# Side-chain substitutions in a nanobody directed at a plant leucine-rich repeat protein

The target is a rosid protein containing a plant-type leucine-rich repeat N-terminal domain, and the sequence studied may be only one domain of it. The site lies at the C-terminal end of this sequence and comprises a helical segment, a short strand and adjoining loops. No binding measurements enter this account; every structure and effect is predicted.

Target sequence: MVTSSTLSNAGDALNKLHANLLDPYGVLQSWDPTLVNPCTWFHVTCNNDNSVIRVDLGNAALSGQLVPQLGQLKNLQYLELYGNNISGPIPSDIGNLTNLVSLDLYLNNFTGPIPDSLGRLTKLRFLYE

Starting nanobody sequence: QVQLVESGGGSVQAGGSLRLSCAASGNTSSIRTMGWFRQAPGKEREGVAALVIRFGKTYYADSVKGRFTVSLDNAKNTVYLQMNSLKPEDTALYYCAADRRSILAGDILPEDYDYWGQGTQVTVSA

Predicted starting complex, target first:
């Protein structure tokens, strides 16, 4: 049994992301909003406390835009989005991911500046853009 | 690819100053972080200073903080290391390094850098 509040926040954030992306190959097909536990979703990795620590969506032919709700993934360490067609701005809310170690946005269609908020992330070791 | 060439090394008396230069050529627009490292005989290569281009952040080893300054001249694709108040323990072979990622950790680790120069010798006499 997993705690409702922890799984609810991460699942809600990832469901918002899914809704804002176009996924022609069904890479996000396992992201089922009726499931309590996003840790069972493909491309999502959790720690022993069932907190989301990785989202790995490289080379997935995704388009659309990121969402500010990504900033709610408090324990996220790895956000790997390279090799897609994601557009629009990088949300400044990613600066709320205080445990983020690696952010890979390479080979996408993002517009606008890298948010200044990313410079505040003290655990962020690598930024690939 | 990226090529890095250091210059400005030499011999100086303790308390003196030197400025090292590292000229980058090739695909320099891909570079996001530049760093300075040093290696004294019988010791491991250690980080000295780093500069993260996009955010303008600089990092320094505790042993050089306040004495050394890293800076960048974008027009010349050249990073500098201004070394003041030099001590005999600063004697080492100094290397320039670069990477395509913004390296924001502040610990200045050689394994994080893909591109390296061949080094320039700095010798500080008592």

The binder is a 126-residue nanobody, numbered sequentially rather than by an antibody scheme, whose three variable loops are CDR1, CDR2 and CDR3. Each variant is built from and compared with the current lead, initially the starting design. All substitutions are in the binder.

## 1. Arg32 to Tyr

Arg32, in CDR1, forms a salt bridge with target Glu129. Against the target, the Tyr variant is predicted to perform worse than the current lead, which stays. It cannot be placed reliably, plausibly because neutral tyrosine cannot replace the charge pairing.

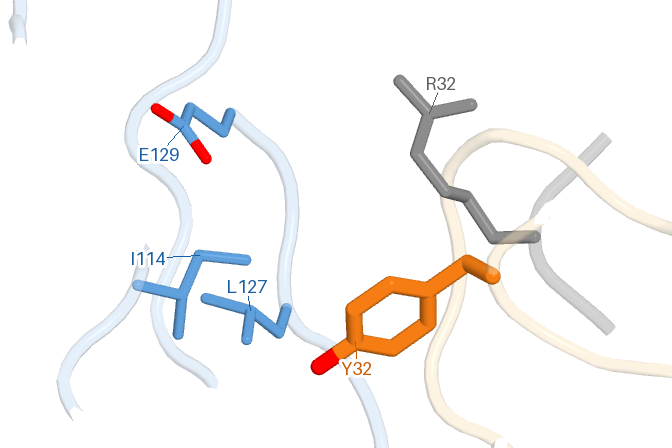
Arg32 to Tyr near target Ile114, Leu127 and Glu129, with the old side chain gray, the new one orange and target residues blue. Here and below, any dashes link polar atoms that lie close in one sampled model; only those that persist from model to model count as bonds in the text.

## 2. Asp112 to Glu

Asp112, in CDR3, pairs with target Arg125 and rests against target Phe126. Benchmarked against the current lead, the Glu variant ranks higher for predicted binding and replaces it. Both contacts persist, so the extra methylene may simply let the carboxylate meet the arginine more comfortably.

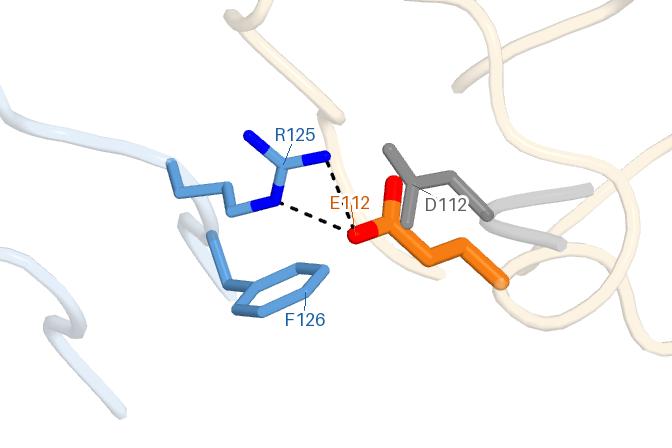
Asp112 to Glu beside target Arg125 and Phe126.

## 3. Leu104 to Met

Leu104, in CDR3, lies against target Leu124 and shares a backbone hydrogen bond with target Arg125. Methionine likely makes the nanobody a tighter binder than the current lead and is carried forward. It keeps these contacts and also reaches target Gly119, suggesting that a longer, flexible nonpolar chain fits this surface better.

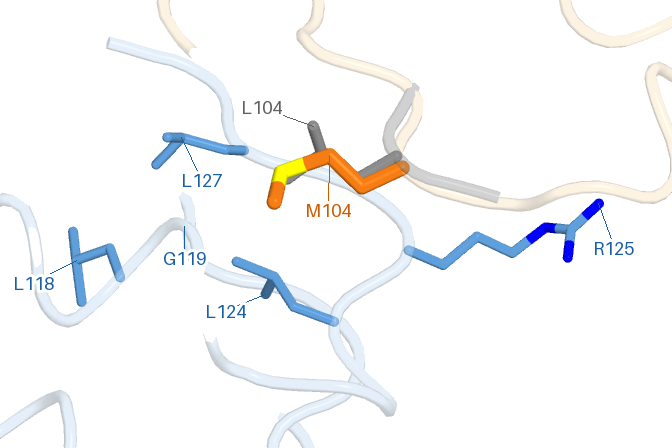
Leu104 to Met among target Leu118, Gly119, Leu124, Arg125 and Leu127.

## 4. Arg101 to Ser and Asp107 to Thr

In CDR3, Arg101 lies against target Phe126 and Tyr128, while Asp107 forms a salt bridge with target Arg125. The variant is predicted to perform far worse than the current lead and is discarded. Its binding mode is uncertain. Losing either the aromatic contacts or the charge pair could be responsible.

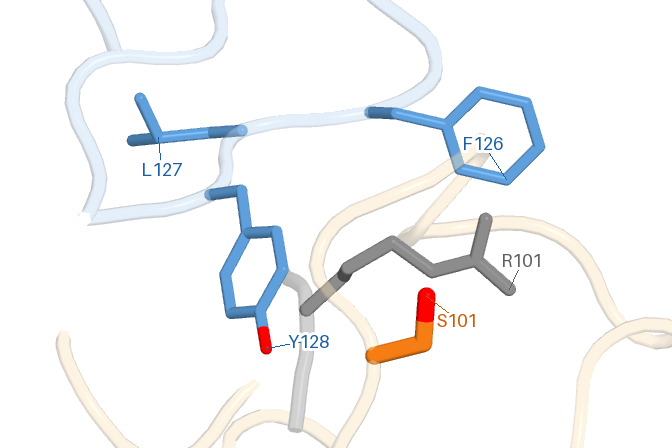
Arg101 to Ser, overlaid on the earlier design's pose, with target Phe126, Leu127 and Tyr128.

## 5. Lys57 to Pro

Lys57, in CDR2, hydrogen-bonds to the backbone of target Gly119. The Pro variant ranks far below the current lead for predicted binding and is set aside. Proline makes no lasting contact with the target. It lacks lysine's reach and charge, and may also strain the loop.

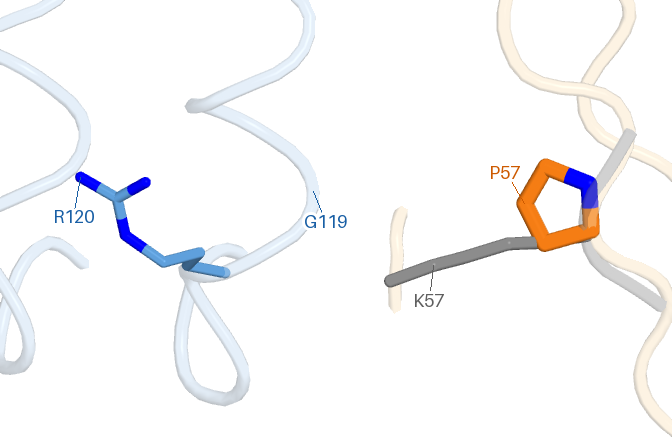
Lys57 to Pro near target Gly119 and Arg120.

## 6. Phe55 to Arg and Arg100 to Tyr

Phe55, in CDR2, covers target Ile114, Leu118, Gly119 and Leu127, whereas Arg100, in CDR3, only grazes target Tyr106 and Tyr128. Together the substitutions likely make a much looser binder, and the current lead stands. No dependable pose emerges. A charge probably suits the nonpolar patch under Phe55 poorly, but the two effects cannot be separated.

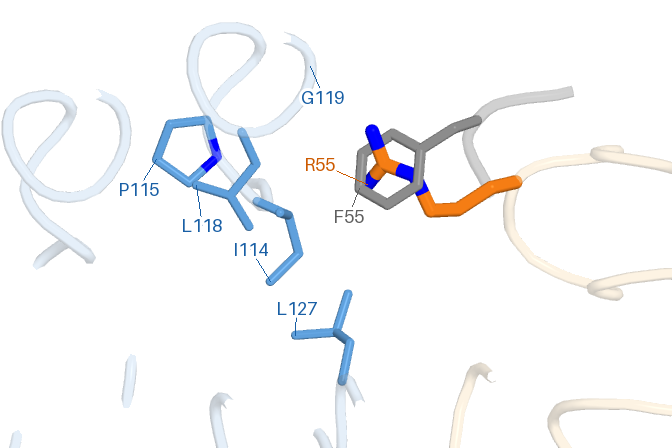
Phe55 to Arg with target Ile114, Pro115, Leu118, Gly119 and Leu127.

## 7. Arg100 to Pro

Here Arg100, with its marginal contacts to target Tyr106 and Tyr128, changes alone. The Pro variant is predicted to perform far worse than the current lead and is dropped. Its placement is unresolved. Such faint contacts hardly explain the loss, which may reflect a distorted CDR3 backbone or the missing positive charge.

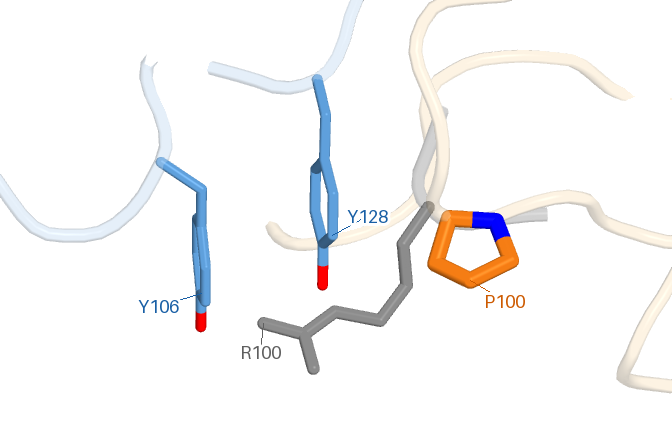
Arg100 to Pro, overlaid on the earlier design's pose, with target Tyr106 and Tyr128.

## 8. Ser102 to Phe

Ser102, in CDR3, touches target Leu127 and forms a backbone hydrogen bond with it. The Phe variant ranks far below the current lead for predicted binding and is not kept. The ring adds contact with target Ile114 while the Leu127 interactions survive, and binder Arg54 trades its salt bridge with target Glu129 for a hydrogen bond to the Ile114 backbone. The added bulk may crowd neighbouring residues.

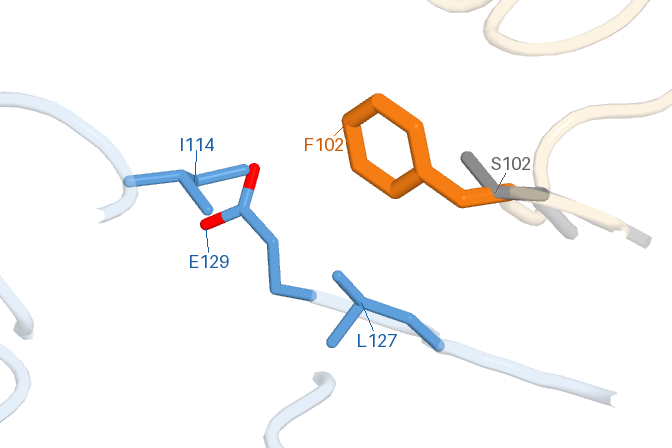
Ser102 to Phe among target Ile114, Leu127 and Glu129.

## 9. Lys57 to Asn

Lys57, the hydrogen-bond donor to target Gly119, now becomes a shorter polar residue. Asparagine likely makes a much looser binder, leaving the current lead in place. It only brushes Gly119. Taken with the proline result, this suggests that lysine's length or charge matters.

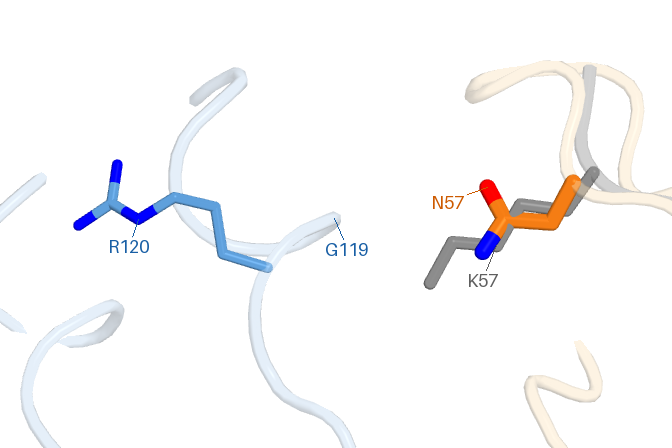
Lys57 to Asn near target Gly119 and Arg120.

## 10. Ile103 to Asp and Ala105 to Tyr

In CDR3, Ile103 rests on target Phe126 and Ala105 on target Arg125. The variant is predicted to perform far worse than the current lead and is abandoned. It has no well-defined position on the target. A carboxylate against an aromatic face, a bulky ring beside Arg125, or both could be the cause.

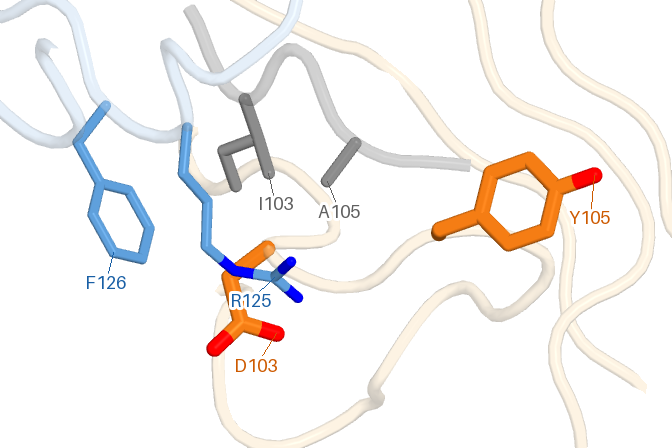
Ile103 to Asp and Ala105 to Tyr, overlaid on the earlier design's pose, with target Arg125 and Phe126.

## 11. Phe55 to Ala

Phe55 spans target Ile114, Leu118, Gly119 and Leu127, and this time changes alone. The Ala variant ranks far below the current lead for predicted binding and is discarded. No convincing complex forms in the model, probably because a methyl group is too small to cover this nonpolar patch.

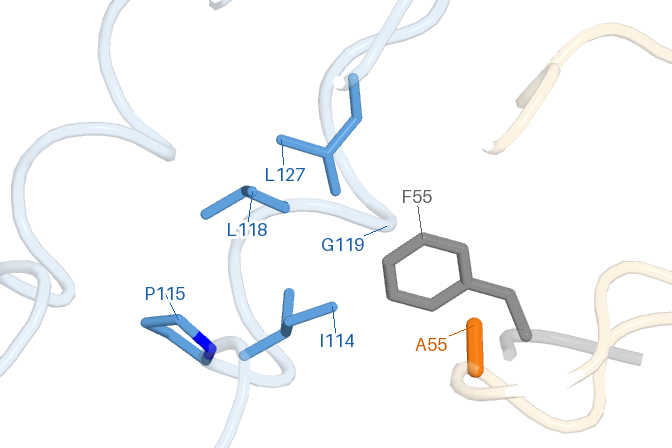
Phe55 to Ala with target Ile114, Pro115, Leu118, Gly119 and Leu127.

## 12. Arg101 to Leu

Arg101 lies along target Phe126 and Tyr128. Leucine likely makes a much looser binder, so the current lead is retained. The pose becomes uncertain. Nonpolar character alone seems insufficient here, perhaps because the rings favor arginine's long chain and flat, cationic tip.

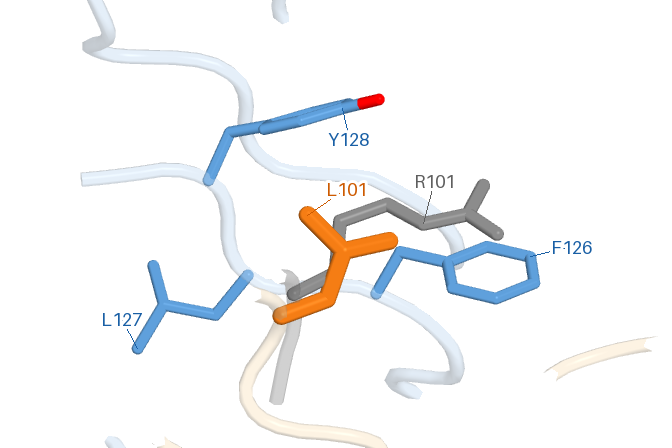
Arg101 to Leu beside target Phe126, Leu127 and Tyr128.

## 13. Tyr113 to Phe

Tyr113, in CDR3, has no persistent contact with the target. The Phe variant is predicted to perform far worse than the current lead and is set aside. It cannot be positioned with confidence. Interface contacts do not explain this, although the lost hydroxyl might help to hold CDR3 in shape.

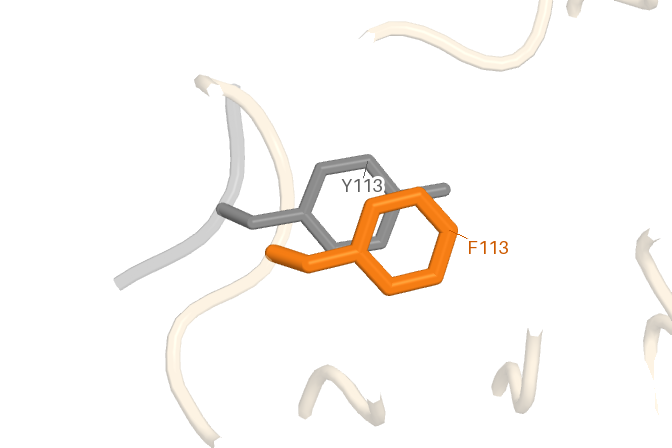
Tyr113 to Phe, with no target residue close enough to be drawn.

## 14. Asp107 to Gln

Asp107 forms a salt bridge with target Arg125. The Gln variant ranks far below the current lead for predicted binding and is dropped. The neutral amide scarcely reaches Arg125, which suggests that the negative charge is needed, as does the earlier variant containing threonine here.

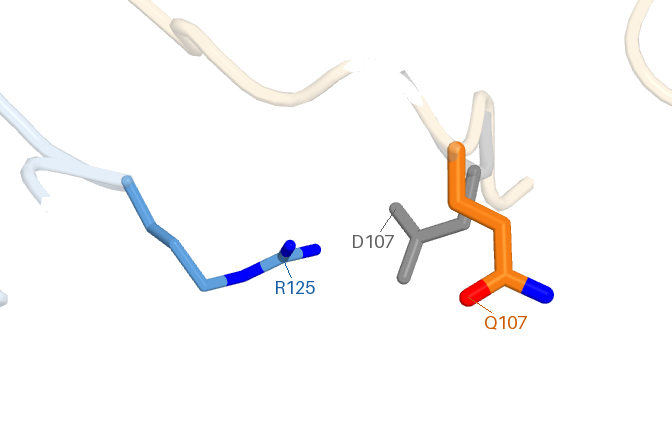
Asp107 to Gln beside target Arg125.

## 15. Arg54 to Leu and Arg100 to Lys

Arg54, in CDR2, contacts target Ile114 and pairs with target Glu129, while Arg100 grazes target Tyr106 and Tyr128. The two substitutions likely make a tighter binder, and the variant becomes the current lead.

Leu54 keeps the Ile114 contact without the salt bridge, and Lys100 grazes only Tyr128. Binder Phe55 leaves target Ile114 and Leu127 and gains target Asp116, while binder Lys57 loses its hydrogen bond to target Gly119. Leucine may suit nonpolar Ile114, and lysine preserves the charge at position 100, but neither can be credited alone. The lost contacts appear dispensable in this setting.

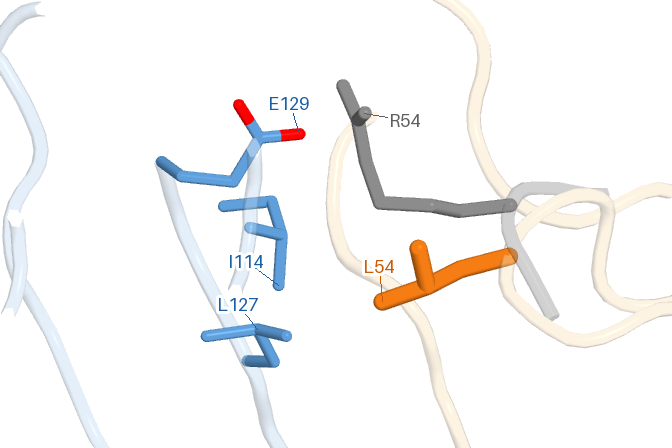
Arg54 to Leu among target Ile114, Leu127 and Glu129.

## 16. Met34 to Val and Asp114 to Ala

Neither Met34, in CDR1, nor Asp114, in CDR3, touches the target consistently. The variant is predicted to perform about on par with the current lead, which stays. Both new residues remain clear of the interface. Binder Lys57 regains its hydrogen bond to target Gly119 without evident benefit, so that bond alone probably does not explain the earlier losses at position 57.

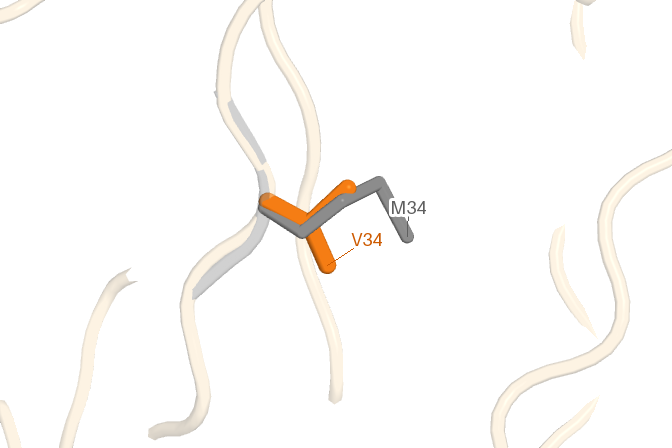
Met34 to Val, with no target residue close enough to be drawn.

## 17. Asp114 to Ala

Binder Asp114, which lacks a stable target contact, now changes alone. The Ala variant ranks about equally with the current lead for predicted binding and is not adopted. Alanine likewise stays off the target, suggesting that this charge contributes little.

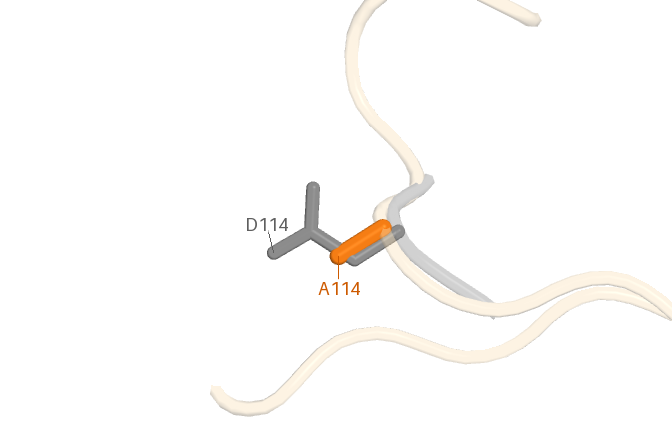
Asp114 to Ala, with no target residue close enough to be drawn.

## 18. Arg101 to Ser

Arg101, still against target Phe126 and Tyr128, becomes serine without an accompanying change. This likely makes a much looser binder, and the current lead stands. The model yields no trustworthy pose. Like leucine, serine lacks the length and charge that these rings appear to favor.

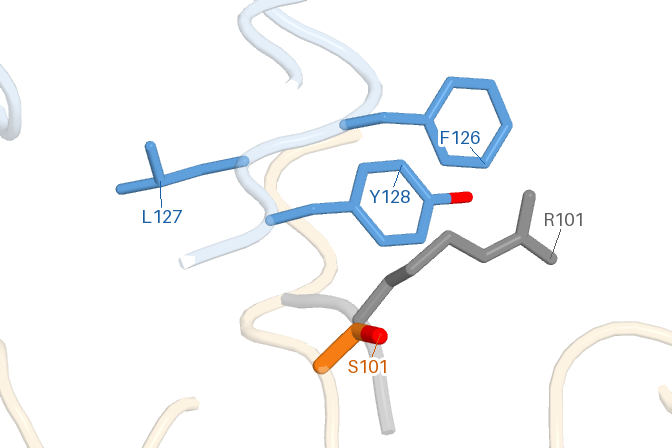
Arg101 to Ser beside target Phe126, Leu127 and Tyr128.

## The resulting design and the requirements of the site

The best design is variant 15, which carries Arg54 to Leu, Arg100 to Lys, Leu104 to Met and Asp112 to Glu. It ranks far above the starting design for predicted binding, although confidence in its modelled interface is only moderate.

Final sequence: QVQLVESGGGSVQAGGSLRLSCAASGNTSSIRTMGWFRQAPGKEREGVAALVILFGKTYYADSVKGRFTVSLDNAKNTVYLQMNSLKPEDTALYYCAADKRSIMAGDILPEEYDYWGQGTQVTVSA

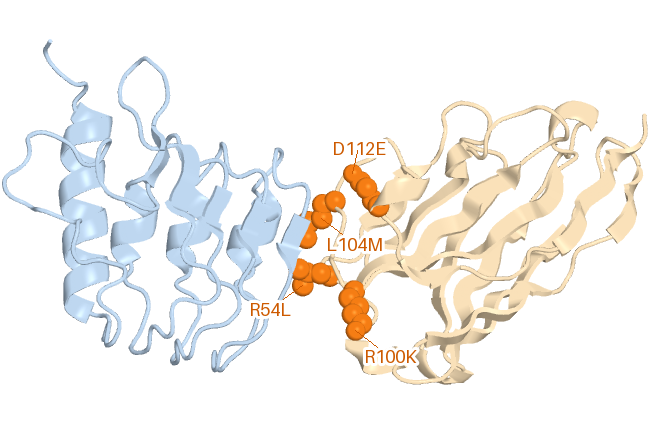
The final complex, with the target pale blue, the binder pale orange and side chains that differ from the start as orange spheres.

The predictions favor a CDR3 that runs along the target strand, with backbone hydrogen bonds from binder Ser102 to target Leu127 and from binder Met104 to target Arg125. That arginine calls for acidic partners, Asp at binder position 107 and preferably Glu at 112. Target Phe126 and Tyr128 favor Arg at 101, and target Leu124 and Leu127 suit flexible, nonpolar Met at 104. Binder Ile103 and Ala105 complete this surface, though they were only varied together.

Outside CDR3, the predictions favor Arg32 opposite target Glu129, the large ring of Phe55 over target Leu118 and Gly119, and Leu54 against target Ile114, the last supported only in combination with Lys100. They argue against neutralizing binder positions 32, 101 or 107, shrinking Phe55, or placing a bulky ring or proline at 102 and 100, respectively. Binder Lys57 and Tyr113 are also best preserved, even though neither holds a lasting contact in the final model.